A binder at this site on the HicB-like antitoxin domain-containing protein from Lactobacillales had to cover exposed aromatic rings while accommodating the acidic and polar groups among them. Burying a ring is generally favorable, but taking water from a charged neighbor is costly unless another partner replaces it. All structures and binding effects described here were computed, and none was tested experimentally.

Target sequence: MIEDKVYIYPIYITVDLAEEYPYFVEIPDVEGYTQGKDLAEAITMARDYIGFAVIDKLEQNEPLPLPDQIAYQQKNTQIKTLVDINFKKYKAQRDNKVVKKTLTIPNYLNELGIERGINFSLTLTEALKEKLGV

Starting minibinder, 92 residues: GLQERKKELEEAIALAEESKEESPKLSKEEQKELYEILIDVQYPDGKGKGFFVAQLLQMPADAAFGNAIRALSRVLEDVEEAIAEEEKARNQ

Computed backbone of the complex, before any changes:
């Protein structure tokens, strides 16, 4: 069960304006890297990385990686900033986003499914959850 | 050990550099396969690897390989520092 609570994680940004994605981000507490074309994108991508990494651990019943628990030496050339995230709200936003997929299935399954009133989207969603362990 | 890890990282960086140069010729499937190889070297047990690969696939391939090189180089730097500390301790 995910608490309705805001967590704060440090991120460390190296700026190299010669690169197409100049903002290179390190997130030690989740052992992650990401990037951005500007500071706002870098922070947004970092929050998404933290959200995905932590929610994956929570769904596996693994300990929540807490902020500032990993020894990290900031380099003088890095910008340190803080990213807030509420994992319960992040998960809800992710789970409420639906996408359309165009798929092919064997005709006999399509015909039987229609005949028996199967909800194809729901059936696919349930099967994916089981296979992914979520 | 650390020397083995260093060699693995150096090889991954060389692959990423070569892939960056060849990026205009790579299909999306080839890009994904290469990103997965590179990220596996970076984080053998990392839980966020699939998400990072998905981020790289949304970037132009040249920039994505550049970012992979930067990430691998940062990890290699840590390994090289660890080797230097090990050698310092052995020589005392």
């Amino acid at each position: 069960m995910i608490e309705d609570k805001v967590y704060i994680y440090p991120i460390y940004i190296t700026v190299d304006l010669a690169e197409e994605y100049p903002y290179f981000v390190e997130i030690p507490d989740v052992e992650g890297y990401t990037q951005g074309k500007d500071l706002a994108e870098a922070i947004t991508m970092a929050r998404d990385y933290i959200g995905f990494a932590v929610i994956d651990k929570l769904e596996q019943n693994e300990p929540l990686p807490l902020p500032d628990q990993i020894a990290y030496q900031q380099k003088n050339t890095q910008i340190k900033t803080l990213v807030d995230i509420n994992f319960k709200k992040y998960k809800a936003q992710r789970d409420n986003k639906v996408v359309k997929k165009t798929l092919t299935i064997p005709n006999y399954l399509n015909e039987l499914g229609i005949e028996r009133g199967i909800n194809f989207s729901l059936t696919l969603t349930e099967a994916l959850k089981e296979k992914l362990g979520v | 050990g650390l020397q083995e890890r260093k060699k693995e990282l150096e090889e991954a960086i060389a692959l990423a550099e070569e892939s960056k140069e060849e990026s205009p010729k790579l299909s999306k499937e080839e890009q994904k396969e290469l990103y997965e190889i590179l990220i596996d070297v970076q984080y053998p047990d990392g839980k966020g690897k699939g998400f990072f690969v998905a981020q790289l696939l949304q970037m132009p391939a040249d920039a994505a390989f550049g970012n992979a090189i930067r990430a691998l180089s940062r990890v290699l730097e840590d390994v090289e520092e660890a080797i230097a500390e090990e050698e310092k301790a052995r020589n005392q």

The binder's fourth helix lay across the target strands bearing Phe24, Glu26, Tyr33 and Gln35, while its third helix met the target helix bearing Tyr49 and Phe52. Each mutant was made from, and compared with, the best design up to that point, called the parent.

Changing aspartate 78 to lysine increased predicted affinity. The aspartate, in the fourth helix, had made no steady contact, whereas the lysine formed a salt bridge with target Glu26 and a hydrogen bond with target Tyr33. Replacing a negative charge near Glu26 probably helped, even though binder Gln42 and Tyr43 lost some packing. This mutant became the parent.

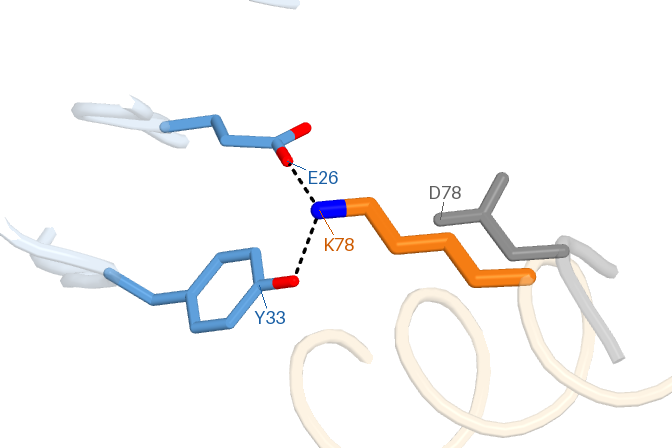
Aspartate 78 to lysine beside target Glu26 and Tyr33, with the old side chain gray, the new one orange and target residues blue. In every panel, a dashed line is a polar contact in that particular model; some don't hold up in repeat predictions, and the text doesn't count them.

With asparagine 67 to leucine, computed binding went up sharply. In the parent, this fourth-helix asparagine had rested only against target Gln35; leucine reached target Phe24 and Thr34 as well, and binder Arg74 also settled against Phe24. A branched hydrocarbon probably covered this partly aromatic surface better than an amide could. The edit was kept.

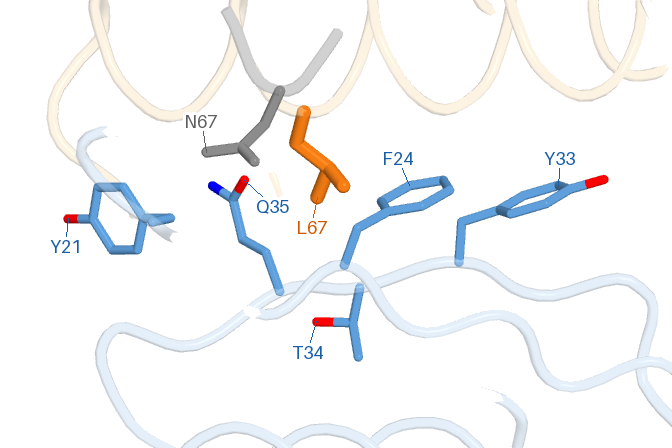
Asparagine 67 to leucine among target Phe24, Thr34 and Gln35.

Lysine 78 to tyrosine left predicted binding about the same. Tyrosine lay against target Glu26 and hydrogen-bonded to it, apparently making up for the lost salt bridge and the lost bond to target Tyr33. A positive charge therefore seemed optional here. The parent kept its lysine.

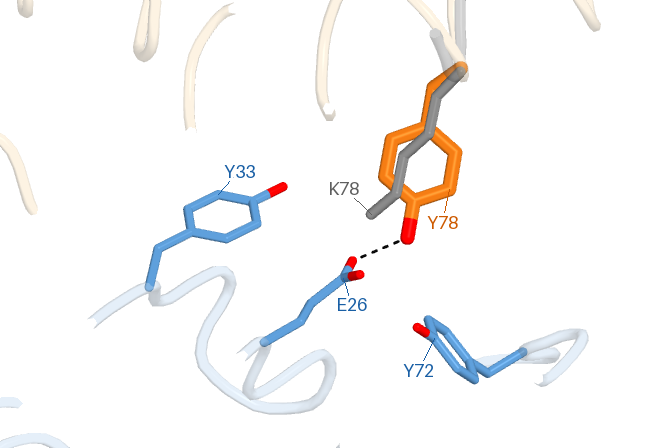
Lysine 78 to tyrosine near target Glu26, Tyr33 and Tyr72.

Arginine 70 to isoleucine made predicted binding much weaker. Both side chains touched target Phe24 from the fourth helix, but isoleucine could not donate arginine's hydrogen bond to the backbone of target Tyr21. Farther along, binder Lys78 lost its salt bridge, and binder Arg74 and Val75 lost some packing, suggesting that the backbone bond helped seat the helix.

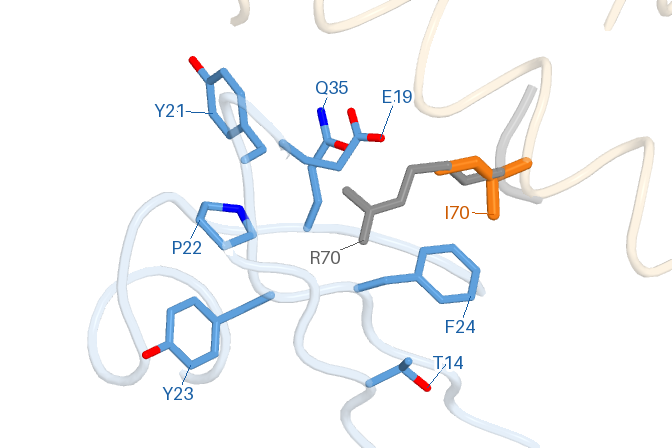
Arginine 70 to isoleucine beside target Glu19, Tyr21 and Phe24.

When the edit was arginine 70 to lysine, predicted affinity hardly changed. Lysine preserved the contact with target Phe24 and the bond to the Tyr21 backbone, and added a hydrogen bond to target Gln35. A long side chain ending in a positively charged donor appeared sufficient. Arginine stayed in the parent.

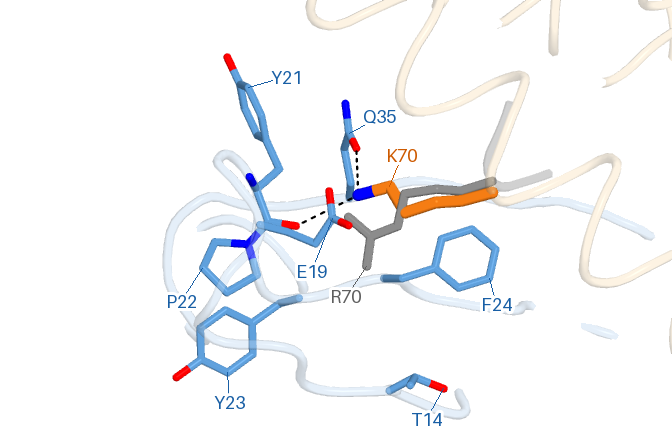
Arginine 70 to lysine with target Tyr21, Phe24 and Gln35.

Pairing leucine 67 to serine with arginine 74 to valine sent computed binding far down. Serine hydrogen-bonded to target Gln35 but did not reach target Phe24 or Thr34. Valine, two turns along the helix, touched only target Tyr33, giving up arginine's contact with Phe24, salt bridge with Glu26 and hydrogen bond with Tyr72. Either shortened side chain could have accounted for much of the loss.

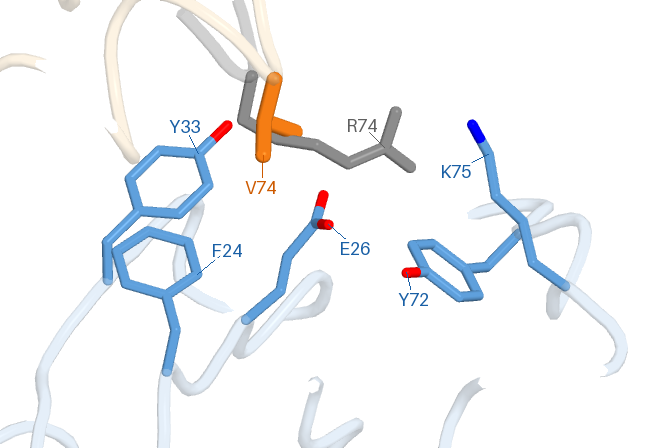
Arginine 74 to valine among target Phe24, Glu26, Tyr33 and Tyr72.

The mutant combining lysine 47 to histidine and lysine 78 to leucine showed essentially unchanged predicted binding. Binder position 47, in a loop, only grazed the target with either residue. Leucine gave up lysine's polar bonds to target Glu26 and Tyr33 and scarcely reached them. Unless the histidine compensated, the earlier gain at position 78 may have owed more to removing aspartate than to forming a salt bridge. Neither edit was kept.

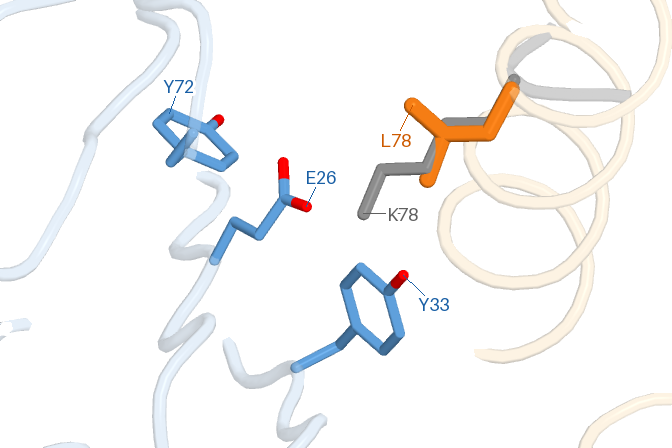
Lysine 78 to leucine near target Glu26, Tyr33 and Tyr72.

Glutamine 55 to lysine together with leucine 67 to tyrosine decreased predicted affinity. In the third helix, lysine exchanged a hydrogen bond with target Thr34 for a salt bridge with target Asp48. Tyrosine retained leucine's partners and bonded to the backbone of target Tyr33, while binder Tyr43 lost its bond to the backbone of target Glu31. The new interactions apparently did not repay those lost, though neither edit could be blamed alone.

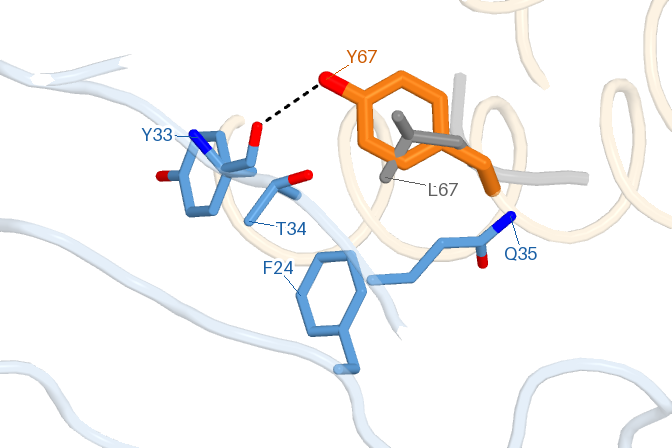
Leucine 67 to tyrosine against target Phe24, Tyr33, Thr34 and Gln35.

After tyrosine 43 to phenylalanine, predicted binding was weaker. This loop tyrosine had hydrogen-bonded to target Tyr49 and the backbone of target Glu31; phenylalanine merely brushed both residues. Since the two side chains differ only by a hydroxyl, that group probably held the ring against the target.

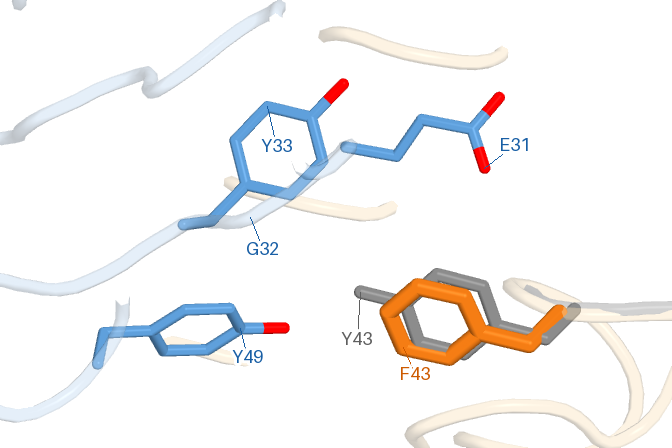
Tyrosine 43 to phenylalanine near target Glu31, Tyr33 and Tyr49.

Combining phenylalanine 52 to valine with arginine 70 to isoleucine greatly decreased predicted affinity. In the parent, the binder's Phe52 had extended from the third helix to target Tyr33 and Tyr49. The mutant could not be placed reliably on the target, so its contacts were unknown. Isoleucine 70 had already been very costly alone, leaving the valine's share unresolved.

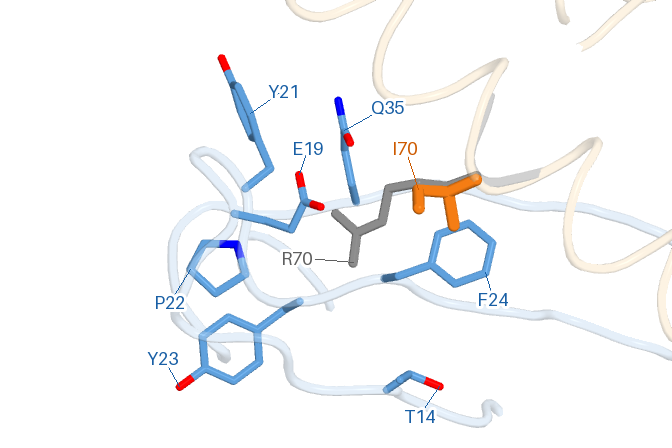
Arginine 70 to isoleucine near target Tyr21 and Phe24, with the mutant laid onto the parent's pose.

Lysine 78 to tryptophan brought computed binding down. The large ring made only glancing contact with target Glu26, Tyr33 and Tyr72 and replaced neither of lysine's polar bonds. Because the leucine-containing mutant had tolerated losing those bonds, an awkward fit of the bulkier ring was a plausible cause, although the contacts did not establish it.

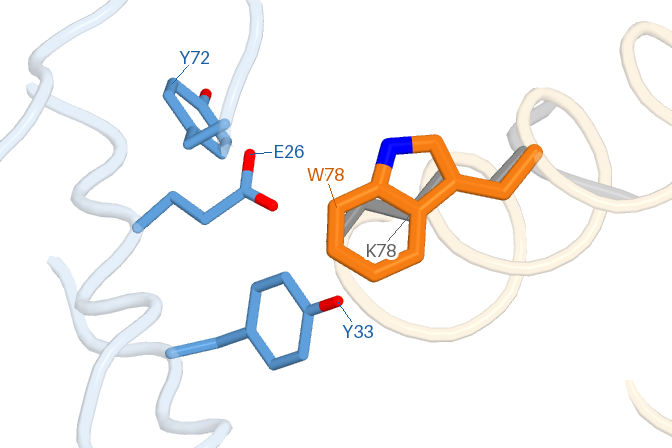
Lysine 78 to tryptophan beside target Glu26, Tyr33 and Tyr72.

With arginine 74 to tyrosine, predicted binding was far weaker. Tyrosine still covered target Phe24, Glu26 and Tyr33, but offered Glu26 a hydrogen bond in place of a salt bridge and lost the bond to target Tyr72. Binder Lys78 also lost both polar contacts. Leaving the covered carboxylate without either charged partner probably explained much of the decline.

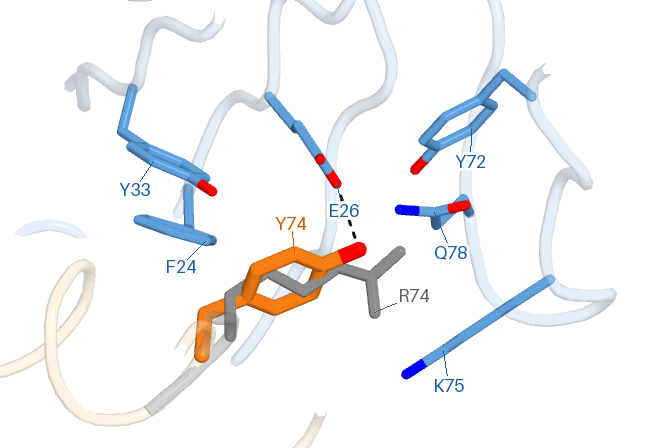
Arginine 74 to tyrosine among target Phe24, Glu26, Tyr33 and Tyr72.

Changing alanine 71 to leucine decreased predicted affinity. Both residues sat against target Tyr33 from the fourth helix, so the extra bulk found no new partner, and binder Lys78 lost its hydrogen bond to that tyrosine. A small side chain probably let the helix lie closer to the ring.

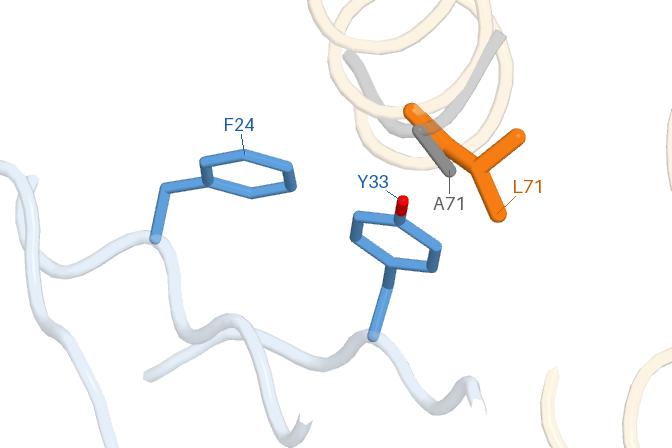
Alanine 71 to leucine next to target Phe24 and Tyr33.

For alanine 63 to serine with leucine 67 to histidine, computed binding went down steeply. The parent's Ala63, in the fourth helix, had touched target Tyr21 and bonded through its backbone to target Gln35. No trustworthy arrangement emerged for the mutant complex. Both edits put polar groups where hydrocarbon had met the target, a possible cause that could not be assigned to either one.

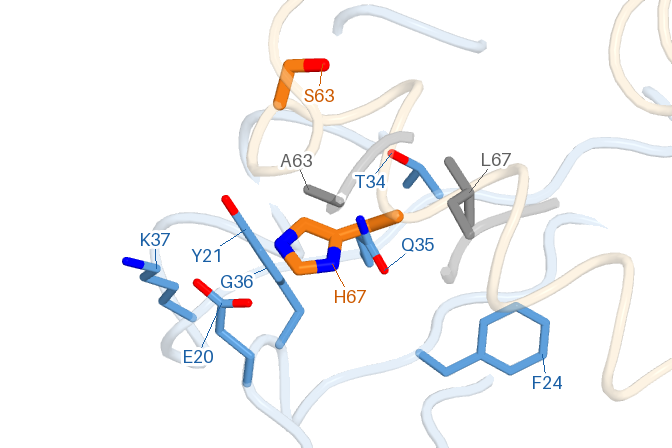
Alanine 63 to serine and leucine 67 to histidine, laid onto the parent's pose near target Tyr21, Phe24, Thr34 and Gln35.

Arginine 74 to histidine gave weaker predicted binding. Histidine contacted and hydrogen-bonded to target Glu26 and Tyr33, but lacked the salt bridge and no longer reached target Phe24 or Tyr72. Binder Lys78 also lost its hydrogen bond. As with tyrosine, a largely neutral ring seemed an incomplete substitute for arginine's charge and reach.

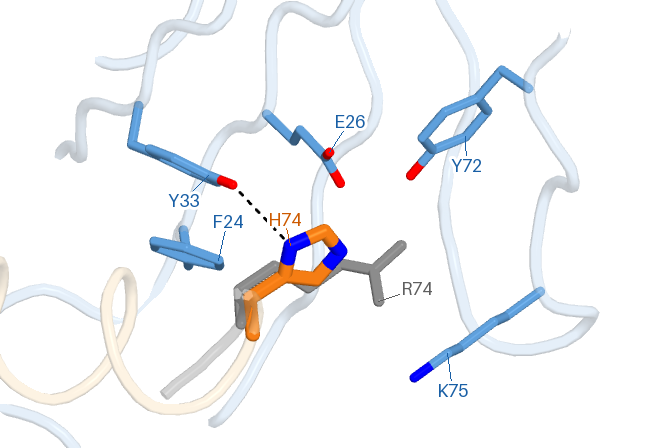
Arginine 74 to histidine with target Phe24, Glu26, Tyr33 and Tyr72.

Proline 24 to alanine together with phenylalanine 51 to valine made predicted binding stronger. Binder position 24, in the first helix, had no steady target contact before or after, though alanine generally suits a helix better. In the third helix, valine kept the contacts with target Tyr49 and Phe52 and added target Ala53 and Asp56, while binder Ala54 came against target Phe52. Closer packing, a steadier fold or both could have contributed. Both edits were kept.

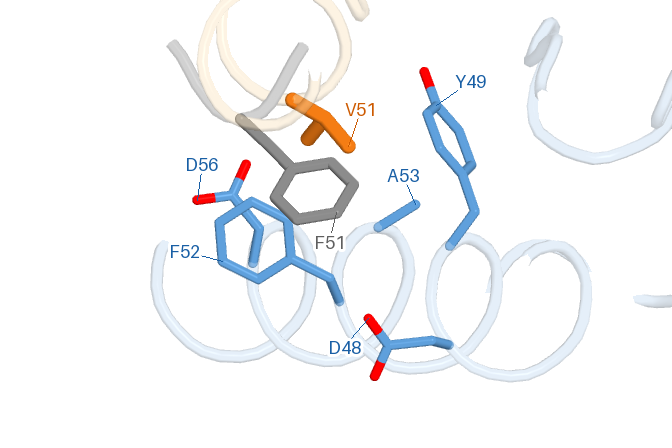
Phenylalanine 51 to valine against target Tyr49, Phe52, Ala53 and Asp56.

That mutant was the best design overall, with a confidently modeled interface and far stronger predicted binding than the start. It carried proline 24 to alanine, phenylalanine 51 to valine, asparagine 67 to leucine and aspartate 78 to lysine.

Final sequence: GLQERKKELEEAIALAEESKEESAKLSKEEQKELYEILIDVQYPDGKGKGVFVAQLLQMPADAAFGLAIRALSRVLEKVEEAIAEEEKARNQ

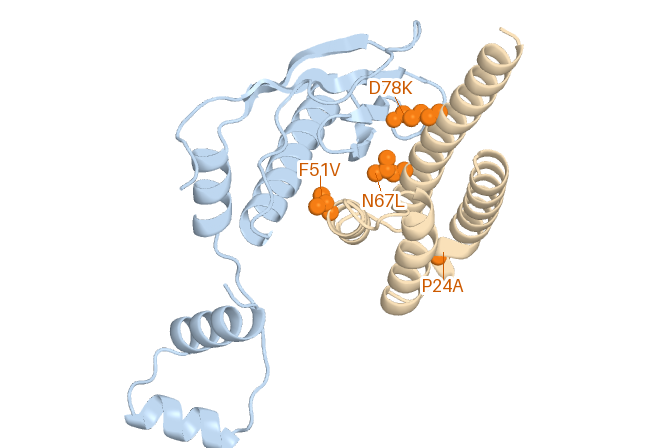
The final complex, with the target pale blue, the binder pale orange and side chains that differ from the start as orange spheres.

The predictions favored a fourth helix that combined nonpolar cover with well-placed polar tips: leucine at 67 over target Phe24, Thr34 and Gln35, arginine or lysine at 70 for the backbone of target Tyr21, a small alanine at 71 against target Tyr33, and arginine at 74 paired with target Glu26. Binder position 78 was more permissive, accepting lysine, tyrosine and, in a double mutant, leucine. Elsewhere on the binder, they favored the Tyr43 hydroxyl and, as a pair, Ala24 and Val51, with Phe52 and Gln55 retained but never tested alone. They argued against aspartate or tryptophan at 78, isoleucine at 70, added bulk at 71 and rings at 74, and, less certainly because other edits came with them, against serine, histidine or tyrosine at 67.